An arginine on a helix of the target stands out in this binding site, its long, positively charged side chain met by aliphatic, aromatic and acidic residues of the binder. The target is a ParE-like toxin domain-containing protein from a bacterial type II toxin-antitoxin system, and its partner is a 63-residue minibinder. All structures and effects on binding described here come from computation rather than experiment.

Target sequence: MKIFQMMRFKNYAKKLPRHFQQVVLDAVEDIMANPDAGELKKGDLAGFRVHKFTMGRQLILMAYKVENDSLVLYQAGPHENFYKNLKRYLKEIGG

Starting binder sequence: QENDYPMEEVTAKELLLDLLKSTLDKLKGKLKEAEESGGSSERIEAIQKKYDKYKKEFDELKQ

At the start, binder residues 6 to 10 run alongside a target strand, making backbone hydrogen bonds with the target's Ile3, Gln5 and Met7. The binder's first helix lies against target Lys14, Gln21 and Leu25, and both its first and second helices reach that arginine, Arg18. Every substitution is in the binder, and each mutant is built on and compared with the best design so far.

What does K26R, in the binder's first helix, do?

Result: It is expected to enhance affinity and is carried forward. Like the lysine, binder Arg26 hydrogen-bonds to the backbone of target Lys14 and Leu16, while binder Leu19 gains a backbone hydrogen bond to target Gln21. Arginine's broad guanidinium group may suit the backbone carbonyls better than lysine's single amine.

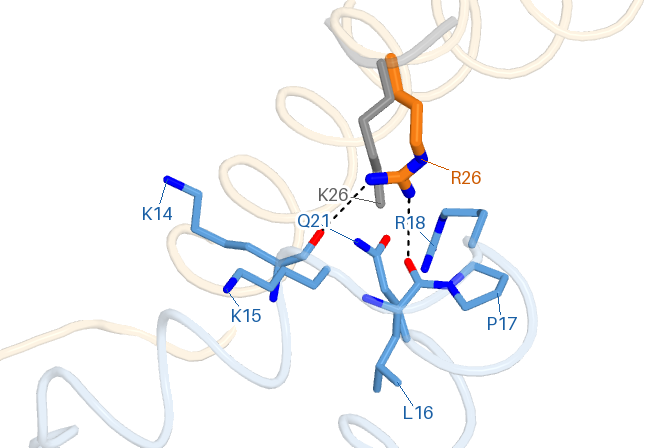
K26R beside target Lys14 and Leu16, with the old side chain gray, the new one orange and target residues blue. The close-ups each come from a single predicted structure, whose polar contacts are dashed; a bond that most other predictions lack is treated as absent in the text.

How do L20N and S22K fare together in the same helix?

Result: The pair is expected to reduce affinity sharply and is dropped. Binder Leu20 had rested against target Arg18, and binder Ser22 had hydrogen-bonded to the target's Gln21 and Lys14 backbone. The mutant cannot be placed reliably on the target. Lost nonpolar contact or a long, positive side chain beside target Lys14 could be responsible.

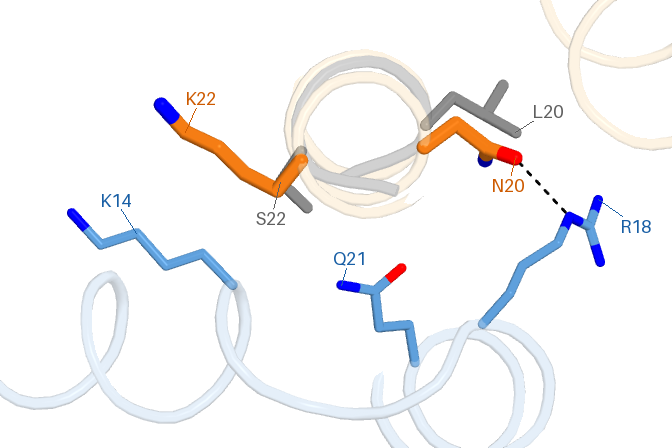
L20N and S22K with target Lys14, Arg18 and Gln21.

What happens when E9D shortens a side chain on the binder's strand?

Result: A large loss of affinity is predicted, so Glu9 stays. This glutamate lies against target Phe4, whereas the aspartate mutant has no dependable bound structure. Since the charge is unchanged, the extra methylene may be what lets glutamate cover the ring.

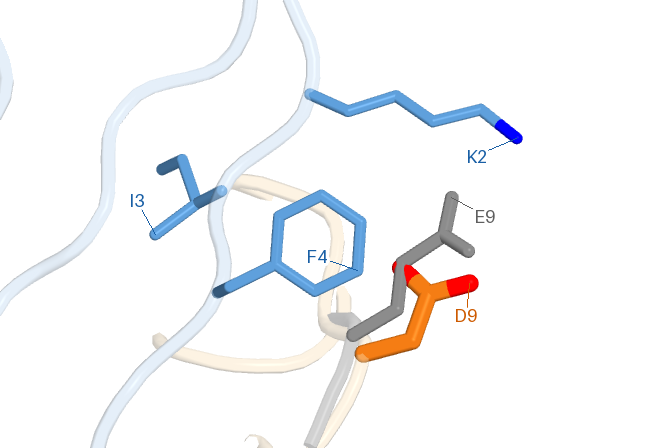
E9D near target Lys2, Ile3 and Phe4.

What follows from L19F and S22R in the first helix?

Result: Together they are expected to reduce affinity greatly, and neither is kept. Binder Leu19 had nestled among target Ala13, Lys14, Gln21 and Leu25, close to the hydrogen bonds of binder Ser22. Both replacements are bulkier and may crowd this patch, but the mutant's position is too uncertain to tell.

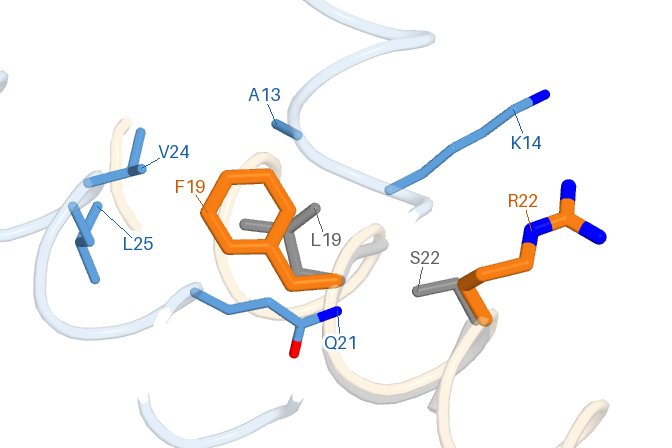
L19F and S22R with target Ala13, Lys14, Gln21 and Leu25.

How does the loop after the strand respond to V10T and T11V?

Result: Predicted affinity falls steeply, and the swap is discarded. Binder Val10 had contacted target Ile3 through both packing and backbone hydrogen bonding, while binder Thr11 only grazed it. No clear binding mode emerges afterward. A hydroxyl beside the nonpolar isoleucine may be costly, though the two effects cannot be separated.

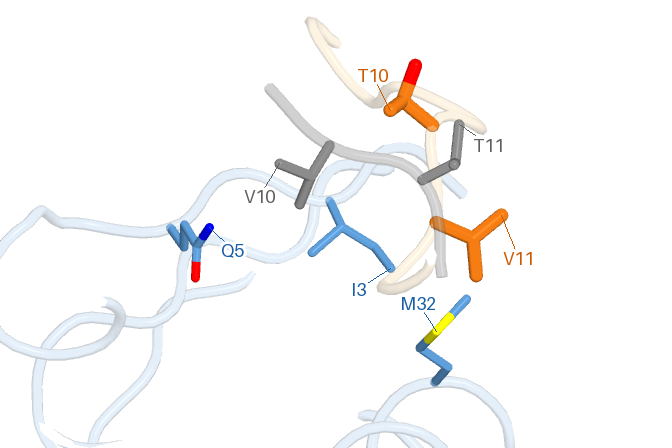
V10T and T11V, overlaid on the earlier design's pose, with target Ile3, Gln5 and Met32.

What do S22D and T23S do to the first helix's grip?

Result: They are expected to reduce affinity by a wide margin and are left behind. Binder Ser22 and Thr23 had both hydrogen-bonded to target Gln21, with the threonine also touching target Arg18. The new contacts are uncertain, but aspartate lacks serine's hydrogen-bond donor and serine lacks threonine's methyl, and either loss might matter.

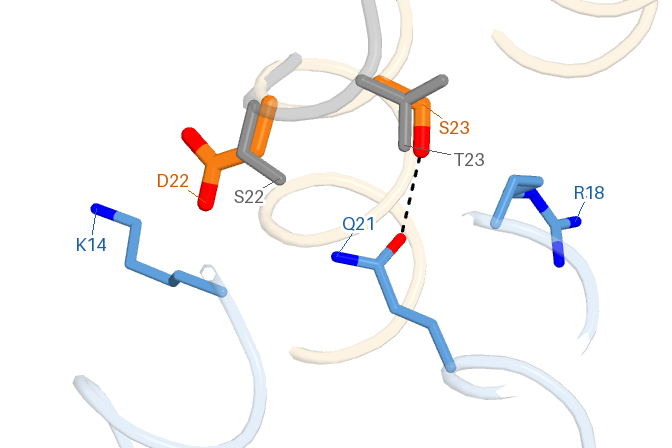
S22D and T23S with target Lys14, Arg18 and Gln21.

What is the effect of Y54Q in the second helix?

Result: This substitution is expected to reduce affinity severely, so Tyr54 remains. The tyrosine had leaned on target Arg18, and with glutamine the model finds no convincing placement. An aromatic ring probably offers the arginine a surface that an amide cannot match.

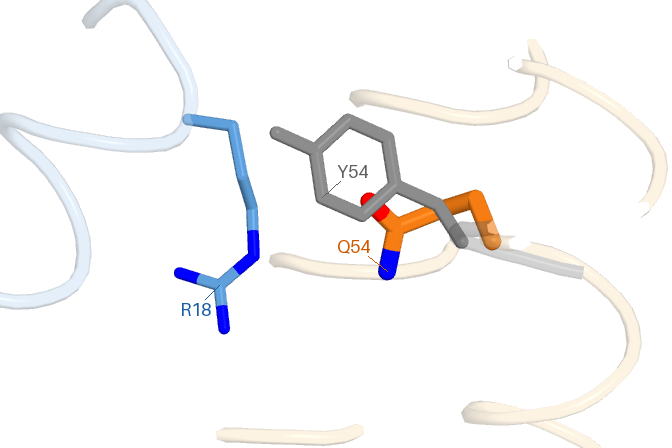
Y54Q beside target Arg18.

How does L19S fare in the first helix?

Result: Much weaker binding is predicted, and the mutant is set aside. Its bound structure is unresolved, but a small, polar serine would plausibly leave empty the space that leucine fills among target Ala13, Lys14, Gln21 and Leu25.

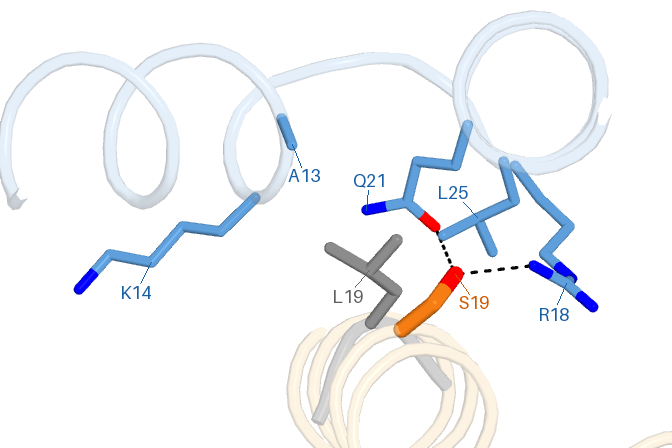
L19S with target Ala13, Lys14, Gln21 and Leu25.

What about L16T, a helical turn earlier?

Result: It is expected to enhance affinity and joins K26R in the best design so far. Leucine and threonine both touch target Leu25, so the contacts do not explain the gain. A smaller, partly polar side chain may simply sit more comfortably here.

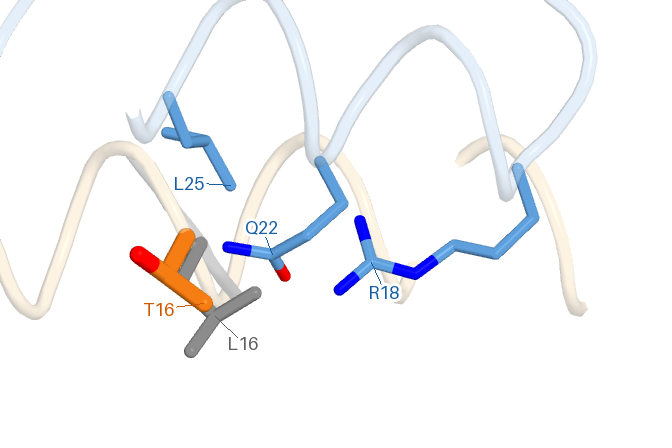
L16T near target Arg18, Gln22 and Leu25.

What does E9S do on the strand?

Result: Serine is expected to reduce affinity substantially and is not retained. It still touches target Phe4, so contact alone is evidently insufficient. Taken with E9D, this suggests that glutamate's length matters, perhaps along with where it places its charge.

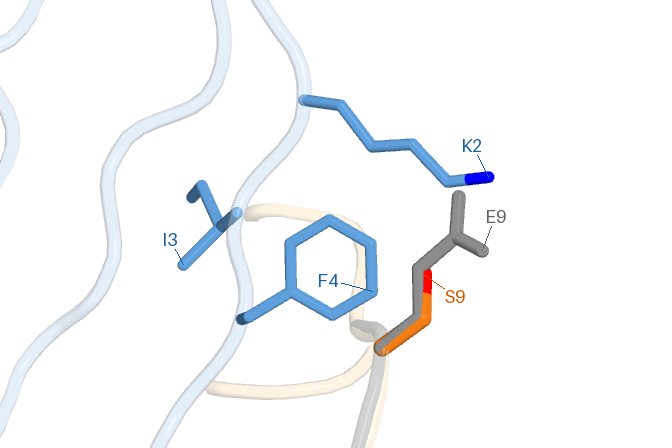
E9S near target Lys2, Ile3 and Phe4.

What comes of pairing M7L on the strand with A12I in the first helix?

Result: Affinity is expected to stay about the same, and neither is adopted. Binder Leu7 keeps methionine's contacts with target Phe4 and Met6 and adds Val72. Where alanine only brushed target Ile3, binder Ile12 meets both that residue and target Met32. The added nonpolar contact brings no clear net benefit.

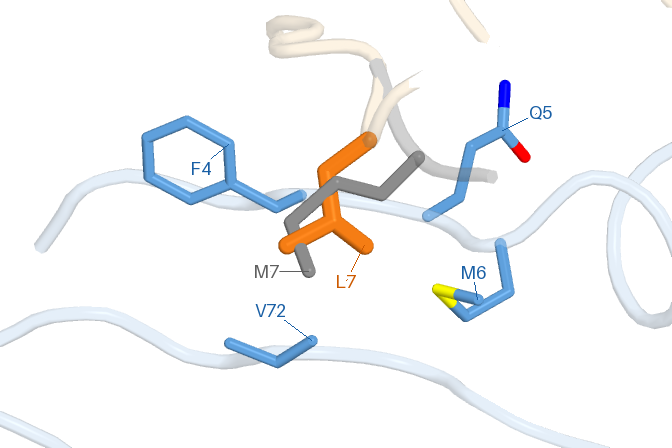
M7L with target Phe4, Met6 and Val72.

And P6T, in the loop before the strand, with A12M in the first helix?

Result: This pair is expected to enhance affinity, and both are carried forward. Binder Thr6 keeps proline's backbone hydrogen bond with target Met7 but loses contact with target Met6. Binder Met12 reaches well beyond alanine, to target Ile3, Leu25, Val28, Glu29 and Met32. Elsewhere, binder Asp4 gains a salt bridge to target Arg8 and a hydrogen bond to target Asn11, while binder Glu8 stops packing against target Lys10. A flexible methionine filling a largely hydrophobic patch is a plausible cause, but neither substitution is tested alone.

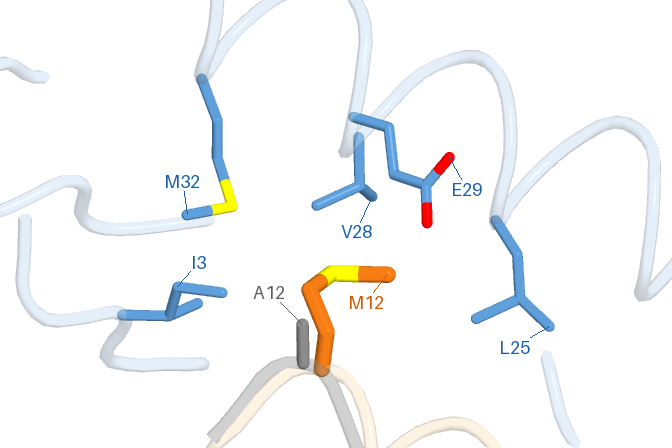
A12M with target Ile3, Leu25, Val28, Glu29 and Met32.

What happens when D4N removes a charge from the binder's opening loop?

Result: Little change in affinity is predicted, and Asp4 stays. Aspartate's contacts with target Arg8, Asn11 and Tyr89 disappear, asparagine finds no lasting partner, and binder Met12 loses touch with target Leu25. The aspartate's interactions therefore seem to contribute little.

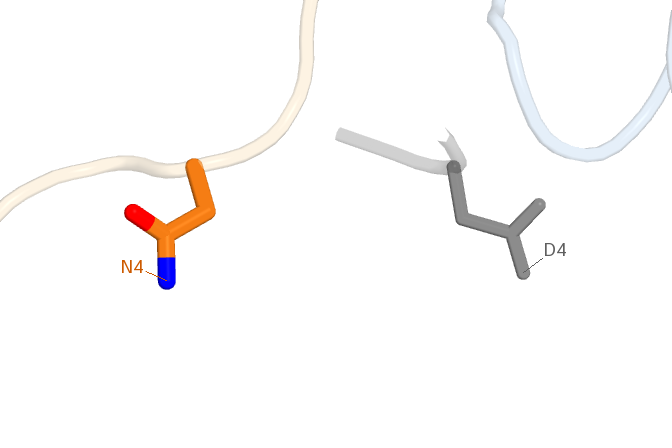
D4N, with the old binder overlaid on the new pose and no target residue near enough to draw.

How does L20I fare in the first helix?

Result: It is expected to leave affinity essentially unchanged and is not kept. Isoleucine lies against target Arg18 as leucine does, apparently supplying a similar nonpolar surface. Binder Glu57 gains a salt bridge to that arginine, without evident benefit.

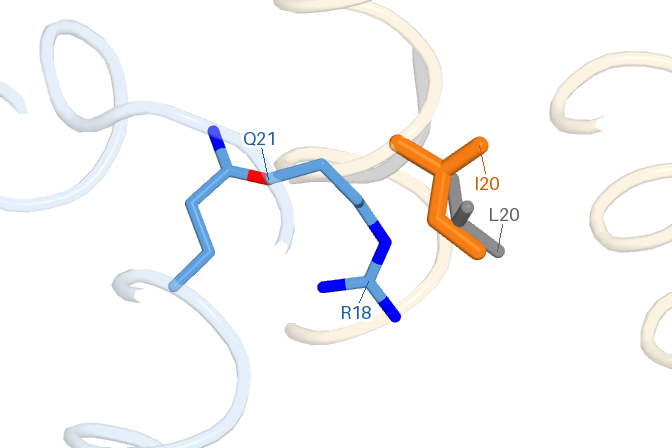
L20I beside target Arg18 and Gln21.

What does Y54K do in the second helix?

Result: Lysine is expected to reduce affinity, so the tyrosine is retained. A ring resting on target Arg18 gives way to a positive charge close to it. Repulsion is likely, although Y54Q suggests that losing the ring is costly in itself.

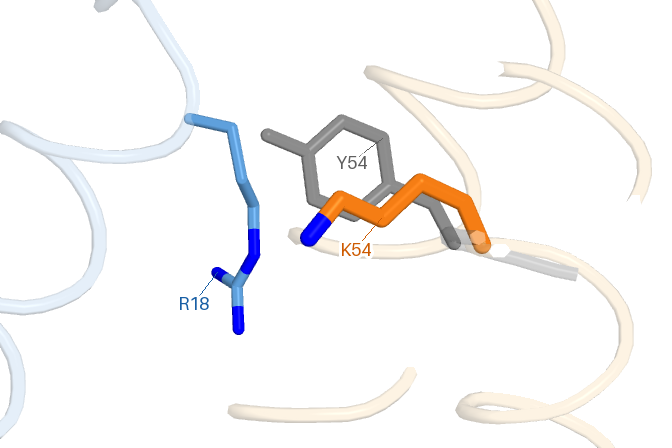
Y54K beside target Arg18.

What happens when L19I moves a side-chain branch in the first helix?

Result: The change is expected to reduce affinity and is dropped. Isoleucine still meets target Ala13, Gln21 and Leu25, but loses leucine's contact with target Lys14 and its backbone hydrogen bond to Gln21. Shape appears to matter here as well as hydrophobicity.

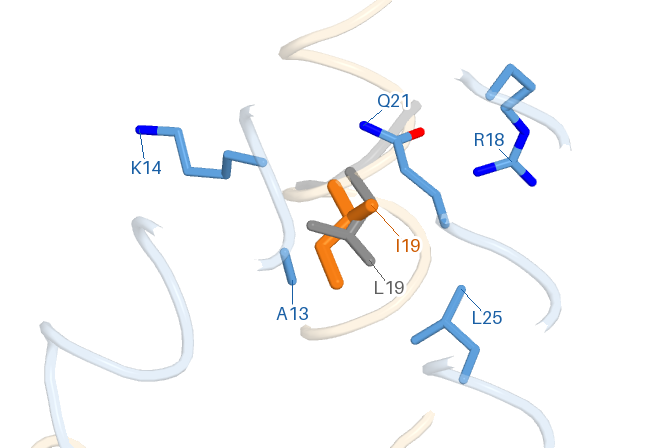
L19I with target Ala13, Lys14, Gln21 and Leu25.

How do E8Q on the strand and R26M in the first helix act together?

Result: Lower affinity is expected, and both are discarded. Binder Gln8 preserves the hydrogen bonds to target Gln5, but gives up glutamate's salt bridge to target Lys10 and its packing against target Gln5 and Met7. Binder Met26 cannot donate arginine's hydrogen bonds to the target backbone and makes no persistent contact. Either loss could explain the decline.

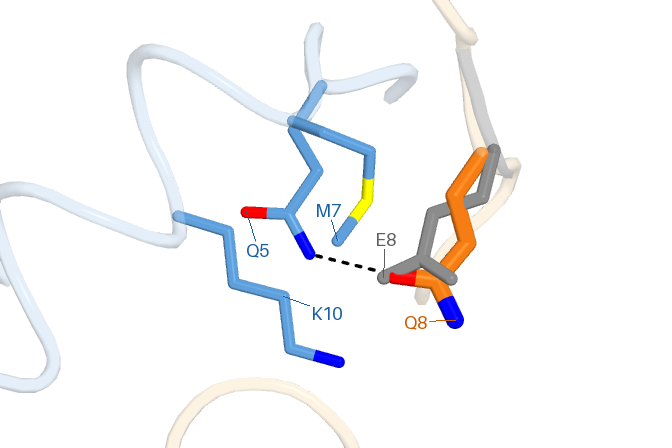
E8Q with target Gln5, Met7 and Lys10.

What follows from Y5N in the opening loop with L20Y in the first helix?

Result: Predicted affinity holds roughly level, and the best design so far is unchanged. Binder Asn5 keeps tyrosine's contact with target Ile93 but loses Tyr89 and Glu92. Binder Tyr20 still rests on target Arg18 and adds a hydrogen bond to it. Other contacts shift too, including loss of the bond between binder Asp4 and target Asn11. Both substitutions may be harmless, or their effects may cancel.

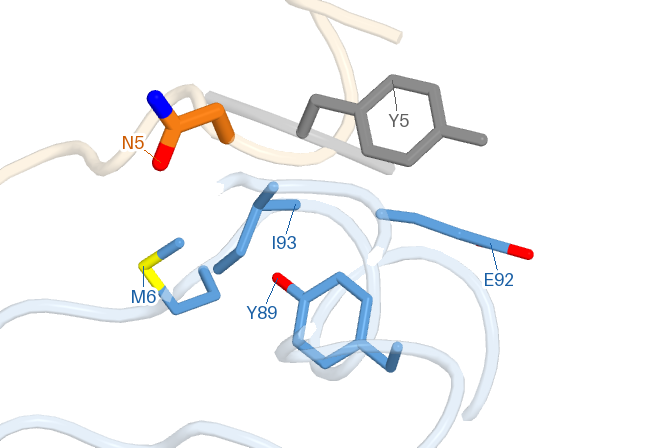
Y5N with target Met6, Tyr89, Glu92 and Ile93.

What is the effect of D4Q in the opening loop?

Result: No appreciable change in affinity is expected, so aspartate remains. Glutamine trades the salt bridge with target Arg8 for a hydrogen bond, keeps the backbone bond to target Tyr89 and loses target Asn11. Binder Met12 again parts from target Leu25. As with D4N, the negative charge appears dispensable.

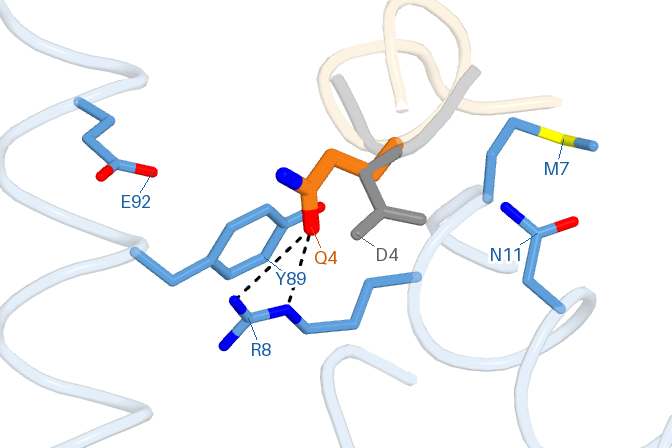
D4Q with target Arg8, Asn11 and Tyr89.

The best design overall carries P6T, A12M, L16T and K26R. Together they are expected to enhance affinity greatly over the start, and the interface is modelled with confidence.

Final binder sequence: QENDYTMEEVTMKELTLDLLKSTLDRLKGKLKEAEESGGSSERIEAIQKKYDKYKKEFDELKQ

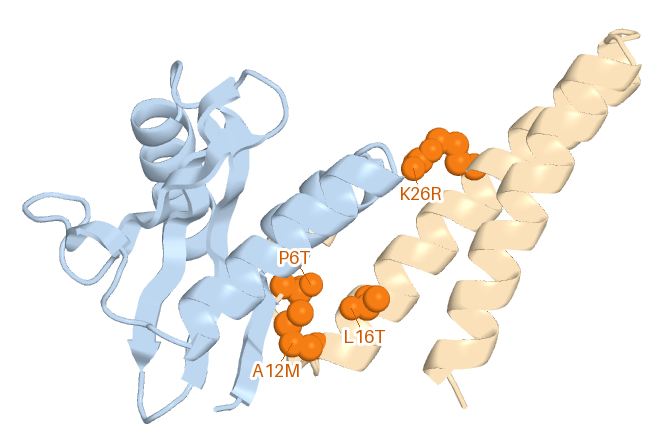
The final complex, with the target pale blue, the binder pale orange and side chains that differ from the start as orange spheres.

Against this target, the predictions favor a binder strand paired with the target's backbone from Ile3 to Met7. Along it, they prefer the full length of binder Glu9 against target Phe4. Paired substitutions also point, less directly, to nonpolar binder Val10 beside target Ile3 and acidic binder Glu8 near target Lys10.

On the binder's helices, the predictions favor leucine at 19, a smaller threonine at 16, arginine at 26 to bond with the target backbone, and aromatic Tyr54 against target Arg18. With evidence only from pairs, they also favor the hydroxyl-bearing binder Ser22 and Thr23 near target Gln21, and binder Met12, introduced with Thr6, in the hydrophobic patch around target Val28. Binder position 4 is tolerant, and position 20 appears to accept several sizeable side chains with nonpolar surface.

The changes to avoid are shortening binder Glu9, shrinking or reshaping Leu19, and replacing the Tyr54 ring with an amide or a positive charge. Charged residues at binder position 22 are also suspect, since every mutant carrying one is predicted to bind far more weakly, though always alongside another substitution.